# Mutating an antibody Fv against ribosomal protein S24e

A leucine stands in the middle of a short hydrophobic run, on a loop flanked by polar and charged residues. It belongs to the target, 30S ribosomal protein S24e from a Candidatus Woesearchaeota archaeon. The binder is an antibody Fv, whose heavy chain (HC) and light chain (LC) are each numbered sequentially. All structures and binding outcomes here come from computational prediction, not from measurement.

Target sequence: MQLTINSKKPNVLLDRTEVQGKIQFEGATPSNIILSEALSKECKSNAQLVIVKHIYTQFGTQEATFEAIVYHNLESKHKTELMTKHLKKKIDEQKKAQEATKAA

Starting design: VH: EVQLVESGAEVKKPGSSVKVSCKASGGSIDNYFTSWVRQAPGQGLEWMGGILPIQDVTNYAQKFQGRVTITADRSTSTVYMELSGLRSEDTAVYYCARYNPNGPGSMLSLWGRGTLVTVSS VL: QSVLTQPPSASGTPGQRVTISCSGSSSNIGSYDVYWYQQLPGTAPKLLIYRNNKRPSGVPDRFSGSKSGTSASLAISGLRSEDEADYYCATWDNSLNAVVFGGGTKLTVL

Folding the sequences together gives this model.
Amino acid sequence: MQLTINSKKPNVLLDRTEVQGKIQFEGATPSNIILSEALSKECKSNAQLVIVKHIYTQFGTQEATFEAIVYHNLESKHKTELMTKHLKKKIDEQKKAQEATKAA
Amino acid sequence: EVQLVESGAEVKKPGSSVKVSCKASGGSIDNYFTSWVRQAPGQGLEWMGGILPIQDVTNYAQKFQGRVTITADRSTSTVYMELSGLRSEDTAVYYCARYNPNGPGSMLSLWGRGTLVTVSS
Amino acid sequence: QSVLTQPPSASGTPGQRVTISCSGSSSNIGSYDVYWYQQLPGTAPKLLIYRNNKRPSGVPDRFSGSKSGTSASLAISGLRSEDEADYYCATWDNSLNAVVFGGGTKLTVL
């Protein structure tokens, strides 16, 4: 797998860097884990700090573009990702409540 | 506990450059985005830009693009801000600031004491 | 011409409640959390409120923050002479890719 970083945009508020780039690979599209490890090495960081947001593949090629977040520290990652988990939990609870009302 | 220790006050002539240092005493600079914020006498706070040393990425406010260079020396835990083409309106206190891992996890929660740069002929 | 608009001054007498507004846009306050800084004369700014309404340890509960739409507000109840300072709001602006500050509000305690 070859990794090319096209953009690094630090966000001081969220204490993270927004990363975009492309990968060239053989066989199956690399997993989020494999990409996270590659990104952590390239950014001289830790895979725990990396969140792969999207991998966009193109039909008929062994290339993909990606969007990822590299947090600057674990505290900032924990705070931001906790908020995302909390929102997802609220959405799931709303869906369960709607299904319960429908069944009643 | 991390403290940001800035270099001493400077007096500069118009047209010259100044390089202010900010040392992180008691901690690393590698994984923390360090910002520079200036304040002219009697004026407000103005964000100039900053650097995340481990990723070797900078972000400069548009107003200072082309005049400011922010660098880091990871071996001495020191961030530098160099401003070129100095004019009288660049007279200001220059602060370094960043995220404090030992305090509230938030934007610009740890500040240096400031470095006065005076530009006069 | 700061990106965030604050009143240039505010005043009150001891014991009163004072509010300081901070007006922005969808590219900043409308999208990101707001931070407030207190700057006592001759000192560096100090974080007063983070993430719209949270207080760091050591900041009295008479300081409170709020945000609605593209505007934020700092409230100081039980005003004291030691609160005489400059107050700045700050946030991220996605269109400028930068930290932006309000112009500052000089609070005078009469």

The starting design, which has no reliable pose on the target, serves as the first running best.

## Design 1: HC F33L

Against the running best, HC F33L is at a predicted disadvantage in binding. It replaces an aromatic ring in CDR-H1 with a smaller aliphatic group. Neither version docks convincingly, so contacts cannot explain the difference.

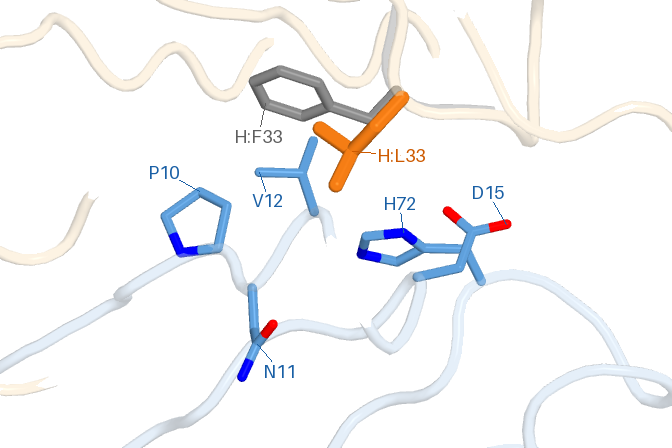
HC F33L near target P10, V12, D15 and H72, with the old side chain gray, the new one orange and target residues blue. Dashes in these pictures mark polar contacts in a single prediction; the text follows the consensus of the predictions, so the two can differ.

## Design 2: HC I54F

With HC I54F, the complex is expected to form less readily. The mutation enlarges a hydrophobic side chain in CDR-H2, but the pose remains uncertain and the cause is unknown.

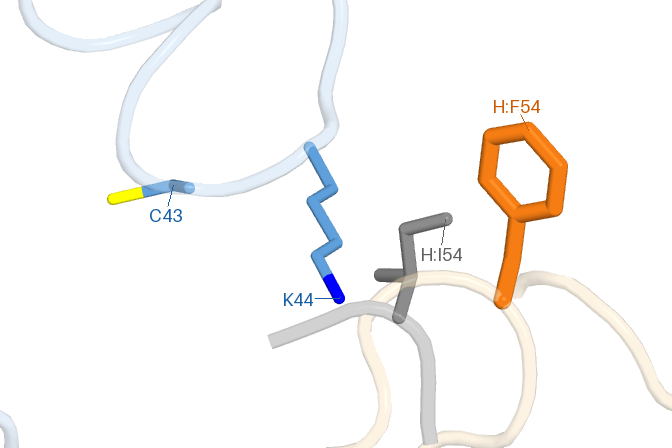
HC I54F near target C43 and K44.

## Design 3: LC D33Y

The predicted verdict on LC D33Y is that it destabilizes binding. CDR-L1 exchanges a negative charge for an aromatic ring, again without a dependable pose to interpret. The starting design remains the running best.

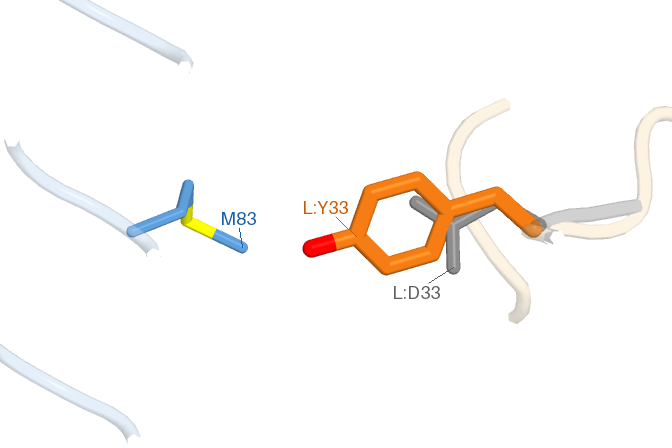
LC D33Y near target M83.

## Design 4: LC N97H

LC N97H strengthens predicted binding and is carried forward. A credible pose now emerges, in which this CDR-L3 histidine lies against target K9 and hydrogen-bonds to the backbone of target P10. Imidazole combines a flat packing surface with polar nitrogens, which plausibly suits this exposed strand.

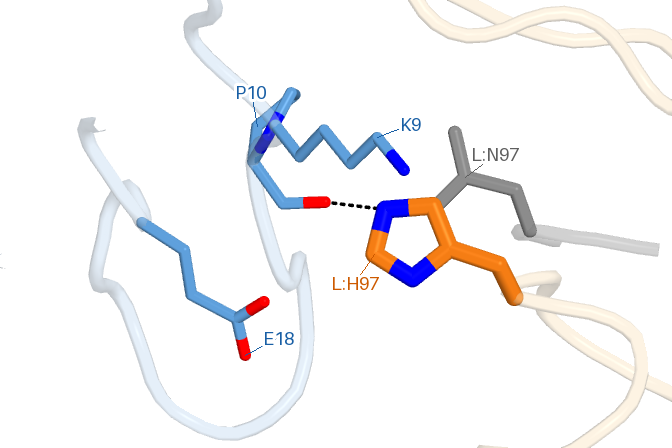
LC N97H with target K9, P10 and E18.

## Design 5: LC D33H

Compared with LC D33H, the running best holds the predicted advantage. Aspartate and histidine both only graze target L13, so the contacts say little. Both replacements at this position remove a negative charge, which may be their shared cost.

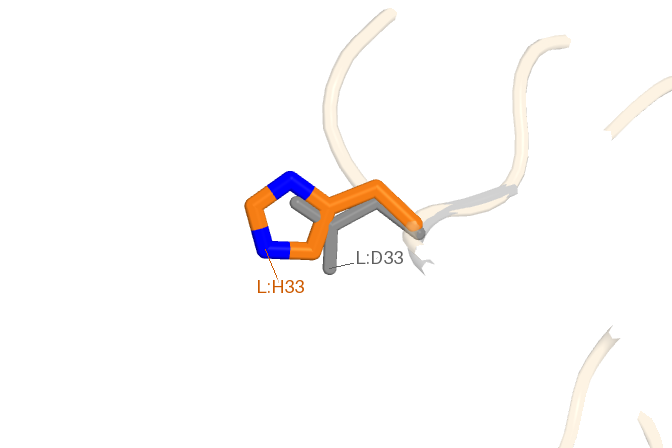
LC D33H, with the old binder laid onto the new pose and no target residue near enough to draw.

## Design 6: HC Q55Y

If the binder acquires HC Q55Y, the complex is predicted to form far less readily. This CDR-H2 glutamine hydrogen-bonds to target T17 through its side chain and to target K8 through its backbone, while resting on target C43. With tyrosine, the pose becomes unreliable. A rigid ring probably cannot reproduce the geometry of the slender, flexible amide.

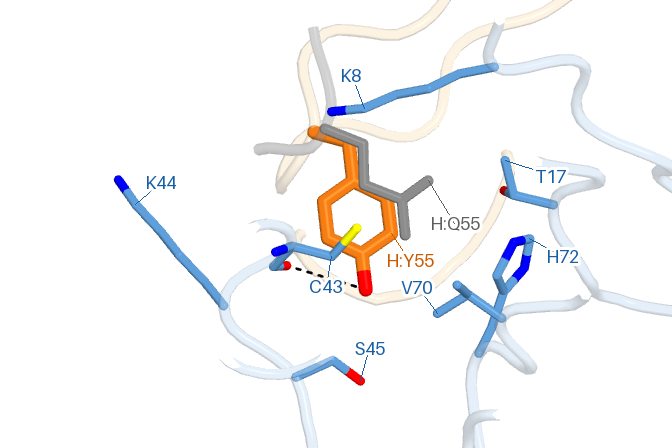
HC Q55Y among target K8, T17, C43, K44, V70 and H72.

## Design 7: HC N59L and LC Y35F

Together, HC N59L and LC Y35F are predicted to be strongly destabilizing. In the running best, HC N59 of CDR-H2 meets target P10, and LC Y35 of CDR-L1 meets target L13. The variant has no trustworthy pose. Both mutations remove polar groups, but their effects cannot be separated.

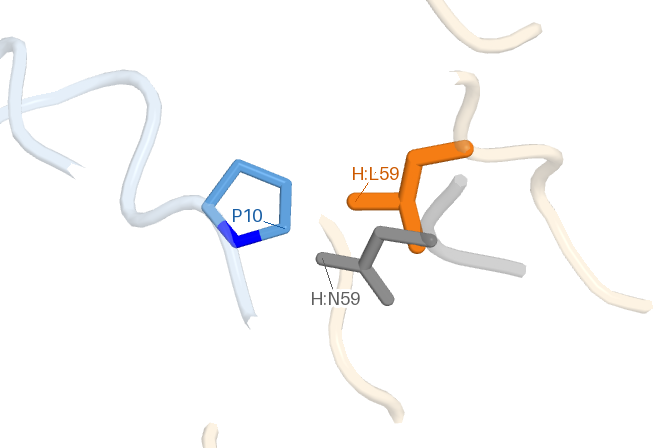
HC N59L beside target P10.

## Design 8: HC V57L and LC R51Y

HC V57L with LC R51Y strengthens modelled binding, and both enter the running best. In CDR-H2, leucine keeps valine's packing against target K8 and P10. In CDR-L2, tyrosine brushes target K79, as arginine does, and also skims target M83.

Elsewhere, the HC F33 backbone gains a hydrogen bond to target D15. HC Q55 gives up its bond to target T17 and forms bonds to target K8 and the C43 backbone, while LC H97 loses its bond to target P10. Leucine's longer reach or the removal of a positive charge near lysine could help, but this design isolates neither.

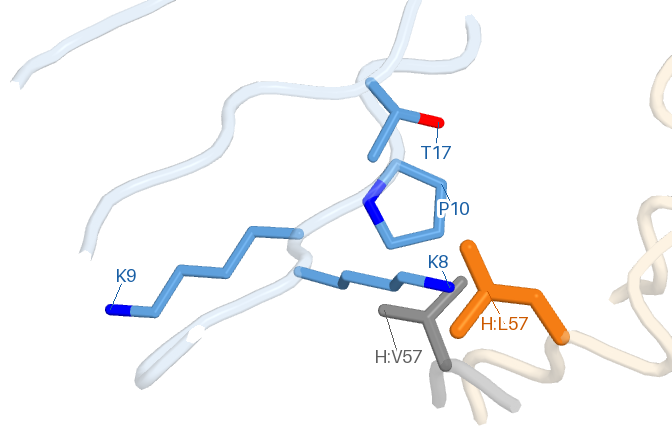
HC V57L with target K8, K9, P10 and T17.

## Design 9: HC Y99R

Set against the running best, HC Y99R has the predicted advantage and takes its place. The CDR-H3 tyrosine packs against target D15, E75 and K79 and hydrogen-bonds to that lysine. Arginine instead forms salt bridges with target D15 and E75, and this charge complementarity is the likely gain.

HC Q55 also recovers its bond to target T17, and HC L57 reaches the same residue. The variant prevails despite losing CDR-H1 contacts with target N73 and D15.

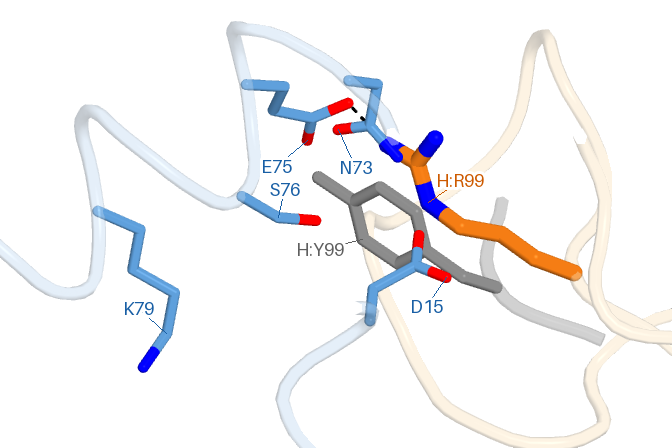
HC Y99R with target D15, N73, E75, S76 and K79.

## Design 10: HC M107I

With HC M107I, the complex is expected to form much less readily. Methionine in CDR-H3 lies against target L13, whereas isoleucine touches both V12 and L13. However, HC Q55 loses its packing on target K8 and its bond to target T17, and a salt bridge between LC D33 and target K79 disappears. The stiffer, β-branched side chain may disturb how the Fv sits around the loop.

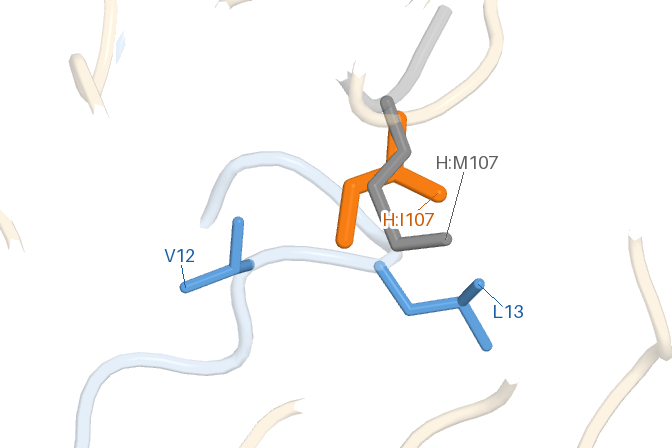
HC M107I beside target V12 and L13.

## Design 11: HC S35I

HC S35I is judged destabilizing in the prediction. The CDR-H1 serine scarcely reaches target V12, while isoleucine packs against it and the pose shifts. CDR-H1 gains contacts with target N73 and E75, but HC Q55 and L57 lose their packing on target K8, and the bond to target T17 breaks. Added bulk seems to improve a local contact at the expense of the wider fit.

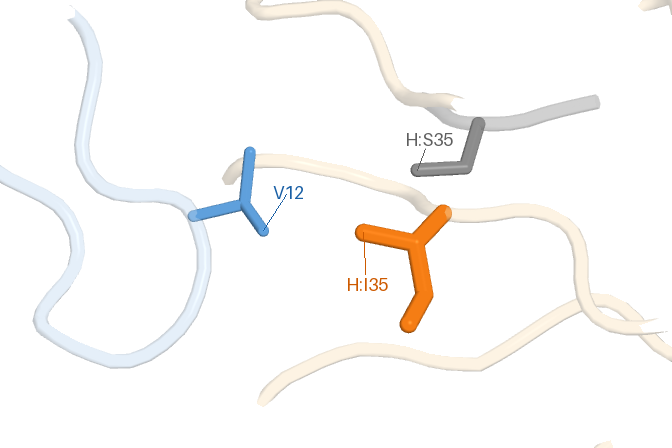
HC S35I beside target V12.

## Design 12: LC T91L

LC T91L greatly weakens predicted binding. The CDR-L3 threonine lightly touches target L13, yet the larger leucine makes no persistent target contact. New CDR-H2 contacts with target K44 and K8 do not compensate. The contacts leave the size of the loss unexplained, although threonine may help support its own loop.

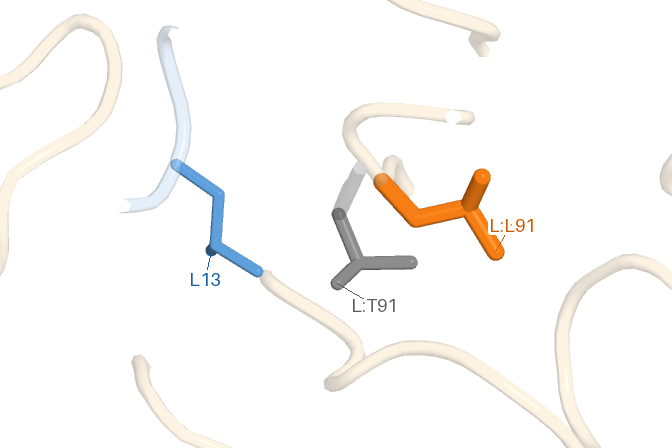
LC T91L near target L13.

## Design 13: LC Y35G

Against LC Y35G, the running best has a large predicted advantage. Glycine removes the ring that rests on target L13, probably leaving that hydrophobic side chain poorly covered. As in design 11, CDR-H1 gains contacts with target N73 and E75 while HC Q55 loses contacts with target K8 and T17.

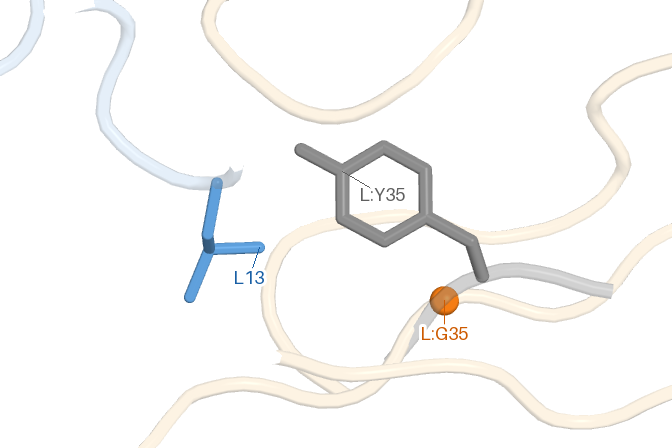
LC Y35G near target L13.

## Design 14: HC Q55F and LC H97N

If the binder carries HC Q55F and LC H97N, the complex is predicted to form far less readily. Beforehand, the glutamine contacts target K8, T17 and C43, and the histidine lies against target K9. Afterwards, no pose is dependable. Designs 4 and 6 suggest that either mutation could contribute.

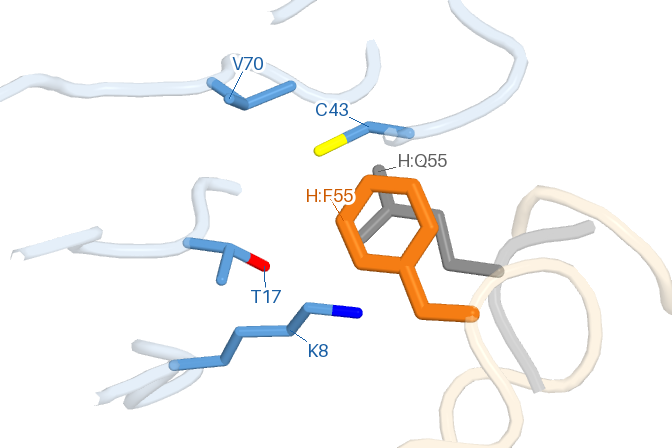
HC Q55F with target K8, T17, C43 and V70.

## Design 15: HC L52F

The prediction classes HC L52F as stabilizing, and it joins the running best. Both side chains at this CDR-H2 position pack against target H72, with no contact changes noted elsewhere. An aromatic face may fit the imidazole more closely than leucine can.

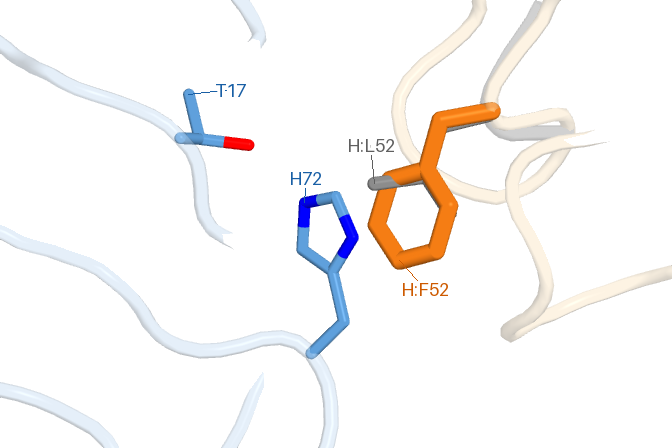
HC L52F with target T17 and H72.

## Design 16: LC Y51R

LC Y51R leaves predicted binding essentially unchanged, so tyrosine stays. Arginine still packs against target K79, but brings like charges together, and the salt bridge from LC D33 to that lysine is lost. The contacts do not explain why this costs so little. The tie hints that HC V57L drives the gain in design 8, although the background has since changed.

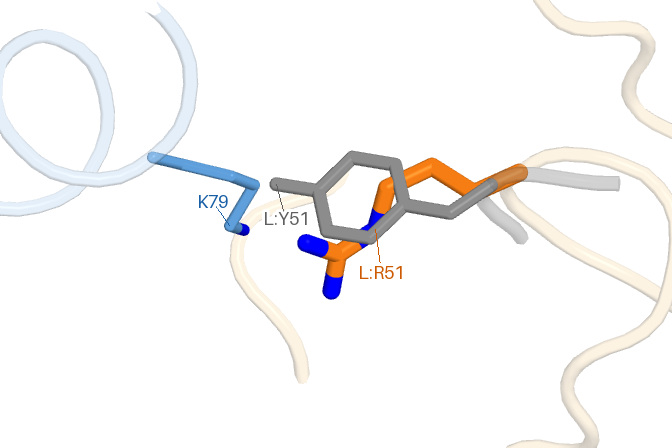
LC Y51R beside target K79.

## The resulting Fv

Design 15 is the overall best, combining HC L52F, V57L and Y99R with LC R51Y and N97H. It has a confidently modelled interface and is predicted to bind far better than the starting design.

Final sequence: VH: EVQLVESGAEVKKPGSSVKVSCKASGGSIDNYFTSWVRQAPGQGLEWMGGIFPIQDLTNYAQKFQGRVTITADRSTSTVYMELSGLRSEDTAVYYCARRNPNGPGSMLSLWGRGTLVTVSS VL: QSVLTQPPSASGTPGQRVTISCSGSSSNIGSYDVYWYQQLPGTAPKLLIYYNNKRPSGVPDRFSGSKSGTSASLAISGLRSEDEADYYCATWDNSLHAVVFGGGTKLTVL

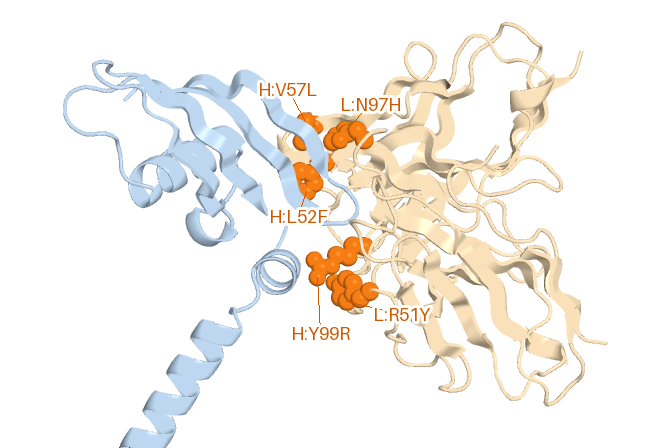
The final complex, with the target pale blue, the binder pale orange and side chains that differ from the start shown as orange spheres.

## What this target asks of a binder

The predictions favor a hydrophobic, largely aromatic enclosure around target P10, V12 and L13. HC F33 and M107 and LC Y32, Y35, W92 and V99 supply it, with HC N59 also meeting the proline. The ring at LC 35 and the flexible methionine at HC 107 are worth preserving.

Around this core, they favor arginine at HC 99 for target D15 and E75, glutamine at HC 55 for target K8, T17 and C43, and histidine at LC 97 for target K9 and the P10 backbone. Phenylalanine at HC 52 suits target H72, and leucine at HC 57 spans target K8, P10 and T17. Near target K79, aspartate is preferred at LC 33, while LC 51 accepts tyrosine or arginine.

They disfavor an aromatic ring at HC 55 and larger hydrophobic groups at HC 35 or LC 91. An extra contact with target V12 is a poor bargain when it comes with the loss of CDR-H2's hold on target K8 and T17.